The binder covers a mostly helical surface of a bacterial DUF3606 domain-containing protein, running from the target's N-terminal stretch, across a loop, to one face of a later helix.

Target sequence: MAELNTDKRDKLPDKAFAEPDKRAYPIEDKTHARNAKARASQAVKAGRMSKAEEQRIDRKADAVLKKG

Starting binder, a helical minibinder of 79 residues: SMKKRIKEIREIAFEVFGRADRGEITEAQAIQILIDKASLILAKALGLTEEKIKKAVELAEKLTEIFKKEYEELRKLLQ

Predicted complex (target, then binder):
């Protein structure tokens, strides 16, 4: 039986997400952290996200990028 | 191939939209999960530079819209 594509994501702790309450913007490694920053930047550009929310996501993603 | 990666993304789309239909997650959550996974799949295929990741995100958002509409049309036909 094939695993569902969401199975691994469902097992991640809330801390693996830049928005833990929404379980959004995974930042579990540097690749995910870079992706989260790009997604947040695009959302701000499109008018879907505030700058304040982007800054919160960026802060958490940057912490992951610095750990390596 | 890119065709294989797009096909993989379509399968994920139908999984998450199906979960939303069953009330397991919200539609907003399904869209977020799909964009997360699609953009990473595309970025790994295109390259993991900042520029390529930005392009992957743009493509993932477009594919999400396309597959959401496809899922909705197929669901209507099967009712």
């Amino acid at each position: 039986m094939a695993e569902l594509n969401t199975d691994k994501r469902d097992k991640l702790p809330d801390k693996a997400f830049a928005e833990p309450d929404k379980r959004a913007y995974p930042i579990e490694d540097k690749t995910h952290a870079r992706n989260a920053k790009a997604r947040a930047s695009q959302a701000v550009k499109a008018g879907r996200m505030s700058k304040a929310e982007e800054q919160r996501i960026d802060r958490k993603a940057d912490a992951v990028l610095k750990k390596g | 191939s890119m065709k294989k990666r797009i096909k993989e993304i379509r399968e994920i789309a139908f999984e998450v939209f199906g979960r939303a239909d069953r009330g397991e997650i919200t539609e907003a959550q399904a869209i977020q999960i799909l964009i997360d996974k699609a953009s990473l799949i595309l970025a790994k295929a295109l390259g993991l530079t900042e520029e390529k990741i930005k392009k992957a995100v743009e493509l993932a958002e477009k594919l999400t819209e396309i597959f959401k509409k496809e899922y909705e049309e197929l669901r209507k036909l099967l009712q």

All structures and binding outcomes here are computed, not measured. Each variant is made from, and compared with, the parent sequence, meaning the best design so far. Residues belong to the binder unless marked as the target's.

## Variant 1: Leu40Ala

Leu40, on helix 2, rests against target Thr31, His32 and Asn35. Leu40Ala leaves the design a much weaker predicted binder. No reliable bound arrangement emerges, suggesting that alanine's lone methyl group cannot fill a patch that anchors the complex.

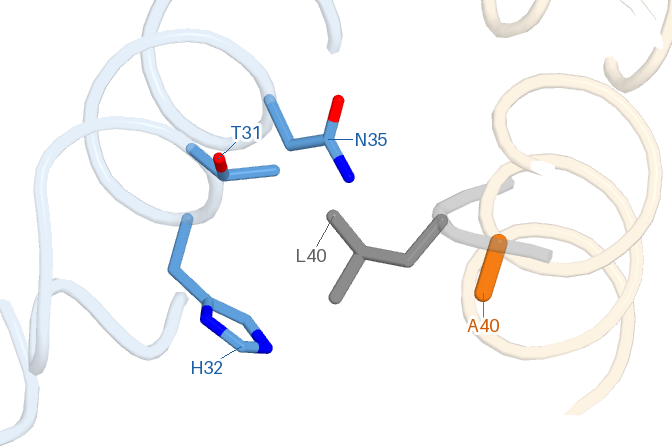
Leu40Ala, with the old side chain in gray, the new one in orange, and target Thr31, His32 and Asn35 in blue. Only one of the repeated predictions is pictured each time, with dashes for its possible hydrogen bonds; the discussion ignores those that don't recur across predictions.

## Variant 2: Glu15Pro

Glu15, on helix 1, touches target Leu4 and hydrogen-bonds to target Asn5 and Thr6. If the binder takes on Glu15Pro, its predicted engagement is roughly preserved, and the parent sequence stays. Proline makes no lasting contact, and Ile12, Arg19 and Lys37 also lose links to this stretch. A new salt bridge from Lys37 to target Asp7 may compensate, or the lost contacts may be worth little.

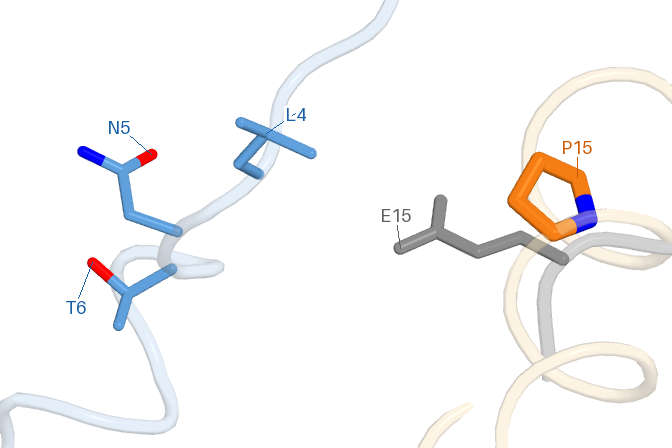
Glu15Pro beside target Leu4, Asn5 and Thr6.

## Variant 3: Leu48Glu

Leu48, in the loop between helices 2 and 3, grazes target Thr31 and Arg34. The modelled interaction of the Leu48Glu variant loses strength against the parent sequence. Glutamate grazes the same residues, so contacts do not explain the loss; perhaps leucine helps shape the loop.

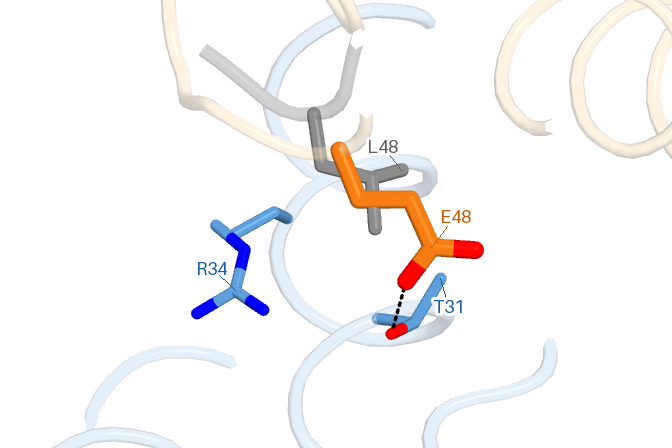
Leu48Glu near target Thr31 and Arg34.

## Variant 4: Lys37Glu

Lys37, on helix 2, hydrogen-bonds to the backbone of target Asn5 and leans on target Thr6. Judged against the parent sequence, Lys37Glu improves predicted binding and is carried forward. Glu37 forms a salt bridge with target Arg9, which Asp36 now touches too, while Gln32 trades its hydrogen bond to target Arg39 for contact with target Ala24. Replacing a positive charge with a negative one beside an arginine is the likely benefit.

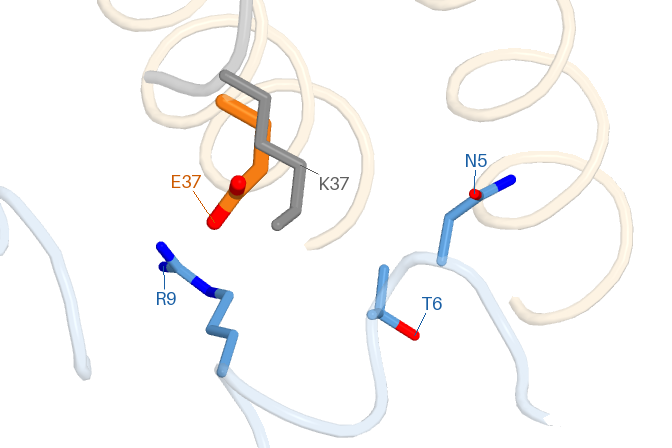
Lys37Glu with target Asn5, Thr6 and Arg9.

## Variant 5: Gln32Asn + Leu40Ile

On helix 2, Gln32 lies against target Ala24, and Leu40 now meets target Thr31 and His32. Gln32Asn + Leu40Ile leaves the design a stronger predicted binder, and both swaps join the parent sequence. Asn32 hydrogen-bonds to target Arg39 and Ile40 adds target Asn35 to its patch, though Leu48 eases off target Thr31. The shorter amide, the differently branched hydrocarbon, or both may fit better.

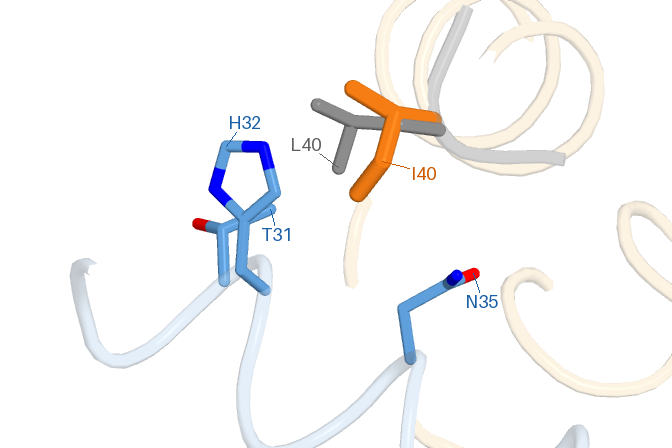
Leu40Ile against target Thr31, His32 and Asn35.

## Variant 6: Glu8Ile + Leu48Phe

Glu8, on helix 1, has no lasting target contact, and Leu48 brushes target Thr31 and Arg34. If the binder takes on Glu8Ile + Leu48Phe, its engagement is expected to be severely impaired. Ile8 just reaches target Leu4, Phe48 settles on target Thr31, and Val57 loses target Ala38. The ring may displace helix 3, but either swap could be responsible.

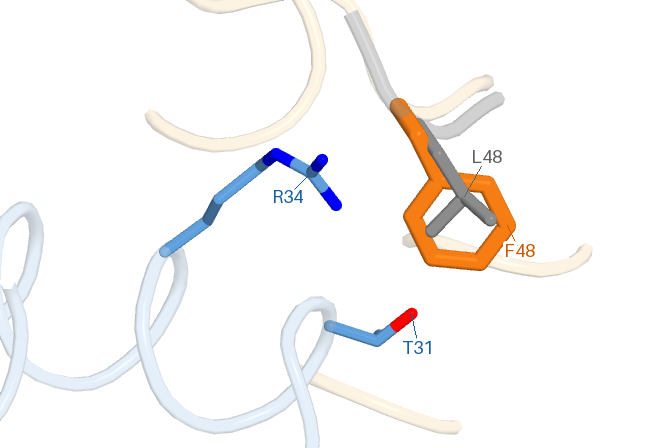
Leu48Phe near target Thr31 and Arg34.

## Variant 7: Leu46Met + Leu48Tyr

Leu46, late in helix 2, makes no consistent target contact, while Leu48 skims target Thr31 and Arg34. The computed interaction of the Leu46Met + Leu48Tyr variant loses a great deal of strength. Met46 stays off the target, and Tyr48 presses on target Thr31. A second large loss with a ring at position 48 suggests that bulk fits poorly there, although neither ring is tested alone.

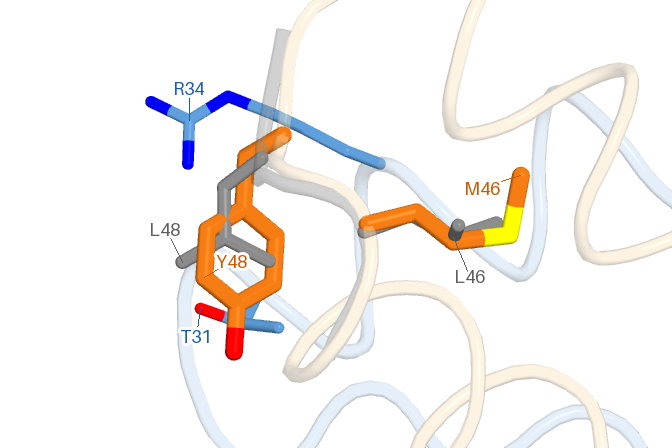
Leu46Met + Leu48Tyr with target Thr31 and Arg34.

## Variant 8: Glu8Val + Glu15Met

In the parent sequence, Glu8 has no regular partner and Glu15 rests on target Leu4. By comparison, Glu8Val + Glu15Met diminishes predicted binding. Val8 brushes target Met1 and Asn5, Met15 meets target Ala2, Glu3 and Thr6, and Glu37 loses its salt bridge to target Arg9. The new N-terminal packing may not repay that loss.

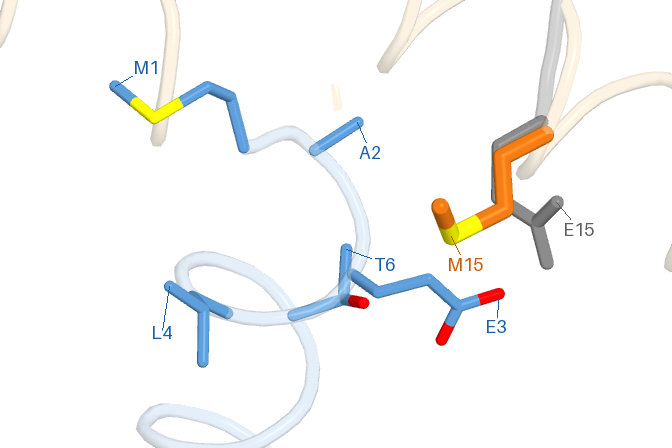
Glu15Met among target Met1, Ala2, Glu3, Leu4 and Thr6.

## Variant 9: Ile33Trp

Ile33, on helix 2, lies against target Arg9. Ile33Trp leaves the design a weaker predicted binder. Tryptophan covers target Thr6 as well, but Arg19 loses its hydrogen bond to that threonine and Glu15 leaves target Leu4. The large indole ring plausibly crowds its neighbours.

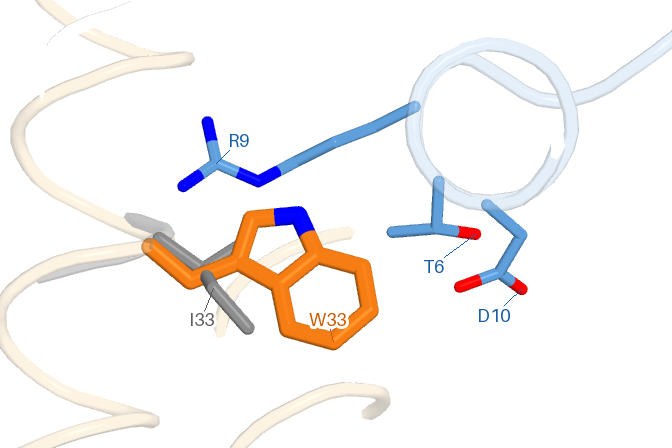
Ile33Trp beside target Thr6, Arg9 and Asp10.

## Variant 10: Ile35Leu

Ile35, on helix 2, sits against target Arg39. If the binder takes on Ile35Leu, its predicted engagement is enhanced, so the swap is kept. Leu35 only grazes that arginine, while the binder's Ser39 now packs against it. Leucine favors helices more than isoleucine does and may let this one seat better, though the contacts alone do not settle the reason.

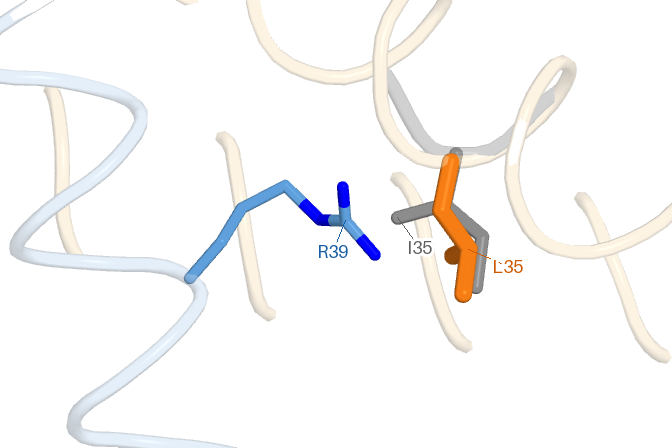
Ile35Leu next to target Arg39.

## Variant 11: Leu48Lys

In the new parent sequence, Leu48 rests on target Thr31. The modelled interaction of the Leu48Lys variant loses strength. Lysine makes only glancing contact with the threonine. Since both charges fare poorly here, the position probably prefers a hydrophobic side chain.

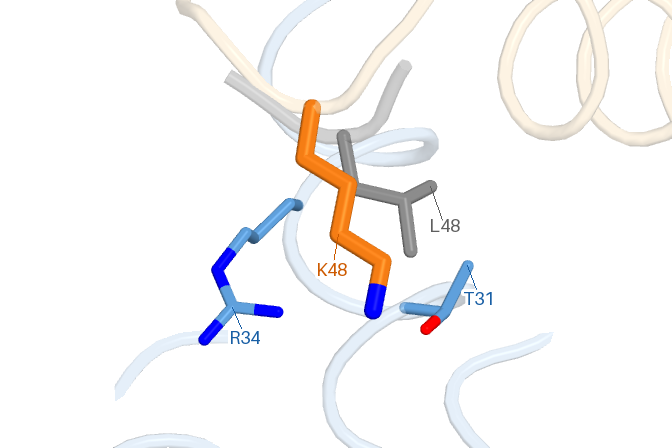
Leu48Lys near target Thr31 and Arg34.

## Variant 12: Leu35Glu + Ile53Ser

Leu35 lightly touches target Arg39, and Ile53, on helix 3, leans on target Arg34. Judged against the parent sequence, Leu35Glu + Ile53Ser diminishes computed binding. Glu35 gains a salt bridge to target Arg39, whereas Ser53 gives up target Arg34 and just reaches target Ala38. Lost packing may outweigh the new charge pair, but the swaps are not tested separately.

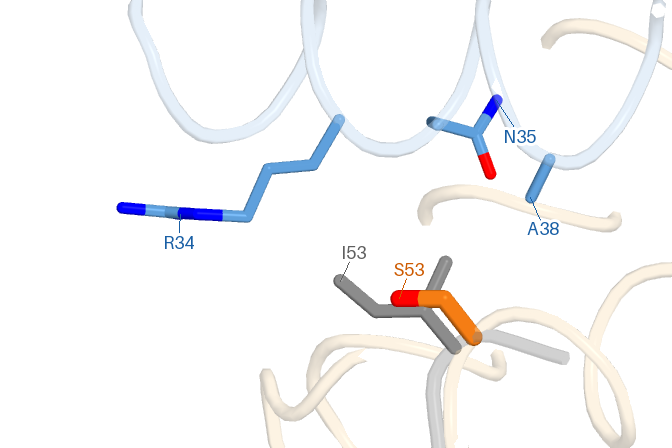
Ile53Ser with target Arg34, Asn35 and Ala38.

## Variant 13: Glu15Asp + Ile33Trp

Glu15 now touches target Asn5, hydrogen-bonds to target Thr6 and sits near the like charge of target Asp7; Ile33 meets target Arg9. Glu15Asp + Ile33Trp leaves the design a weaker predicted binder. Asp15 still hydrogen-bonds to target Thr6, and Trp33 spreads over target Thr6, Arg9 and Asp10. Glu8 gains a hydrogen bond to target Asn5, and Arg19 a salt bridge to target Asp7. These gains do not explain the decline, but variant 9 casts suspicion on the tryptophan.

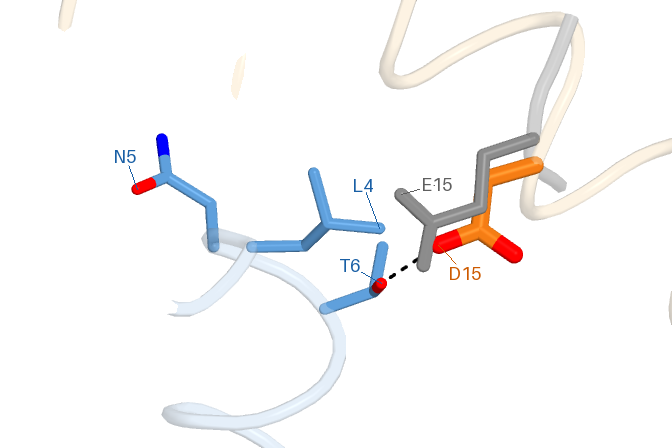
Glu15Asp beside target Leu4, Asn5 and Thr6.

## Variant 14: Ile33Trp + Lys52Gly

Ile33 touches target Arg9, while Lys52, on helix 3, has no lasting target contact. If the binder takes on Ile33Trp + Lys52Gly, its engagement is predicted to be greatly impaired. Trp33 lies on target Thr6 and Arg9, and Gly52 stays off the target. Glycine's flexible backbone may destabilize helix 3, adding to the cost of the ring.

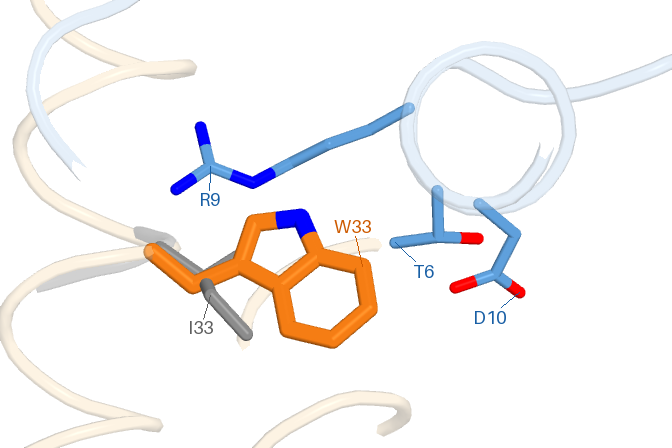
Ile33Trp with target Thr6, Arg9 and Asp10.

## Variant 15: Lys44Glu

Lys44, on helix 2, just reaches target Thr31. The modelled interaction of the Lys44Glu variant keeps about the strength of the parent sequence, and the swap is not adopted. Glu44 finds no regular partner, which probably explains why this charge reversal, unlike the one at position 37, matters little.

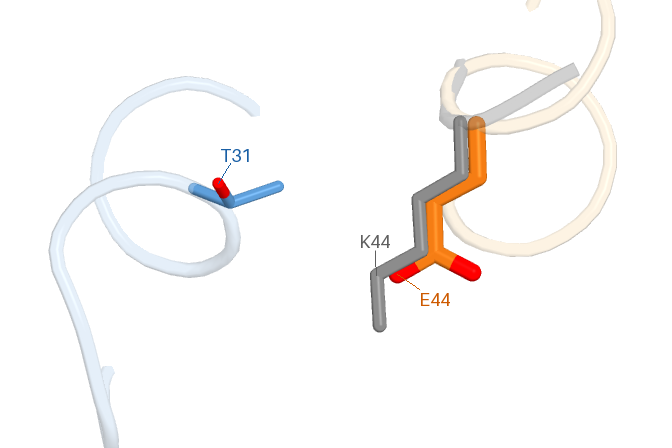
Lys44Glu near target Thr31.

## Variant 16: Ile33Trp

Ile33 still rests on target Arg9, and the lone swap is now made with Leu35 present. Judged against this parent sequence, Ile33Trp diminishes predicted binding. Trp33 covers target Thr6 and Arg9 and Leu35 closes onto target Arg39, but Glu15 loses a hydrogen bond to target Thr6, again suggesting crowding. The loss is smaller than in variant 14, implying that Lys52Gly does harm of its own there.

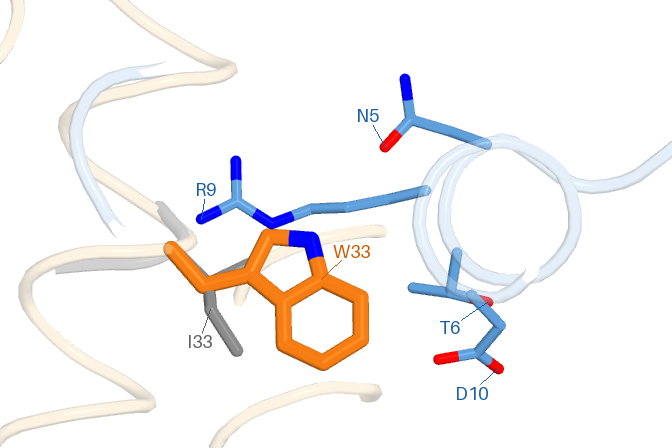
Ile33Trp among target Asn5, Thr6, Arg9 and Asp10.

## The best design and what the target wants

The best design carries Gln32Asn + Ile35Leu + Lys37Glu + Leu40Ile. It is predicted to bind far better than the starting binder, with a confidently modelled interface.

Final sequence: SMKKRIKEIREIAFEVFGRADRGEITEAQAINILLDEASIILAKALGLTEEKIKKAVELAEKLTEIFKKEYEELRKLLQ

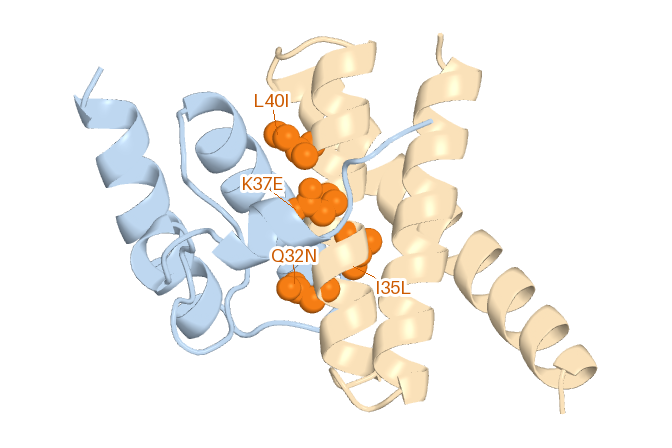
The whole final complex, with the target in pale blue, the binder in pale orange and the side chains changed from the start as orange spheres.

The predictions favor an interface centred on helix 2, with acidic side chains facing the target's arginines. Glu37 pairs with target Arg9, and Asp36 with target Arg9 and Arg39. On the flanking helices, Glu61 pairs with target Arg48 and Arg19 with target Asp10. Small polar residues fill in, with Asn32 ending up against target Ala24 and Ser39 hydrogen-bonding to target Asn35.

They also favor medium-sized aliphatic side chains: Ile40 on target Thr31, His32 and Asn35, Ile33 on target Arg9, Leu35 near target Arg39, Leu48 on target Thr31, Ile53 on target Arg34, and Val57 on target Ala38, Arg39 and Gln42. Positions 19, 36, 39, 57 and 61 are never varied, so their roles rest on modelled contacts alone, and Glu15Pro shows that a well-connected residue can be replaceable.

The predictions argue against alanine at 40, tryptophan at 33 and either charge at 48. Less certainly, since the evidence comes from paired swaps, they disfavor a ring at 48, glycine at 52 and serine at 53. Throughout, they reward suitable size and charge more than extra contact.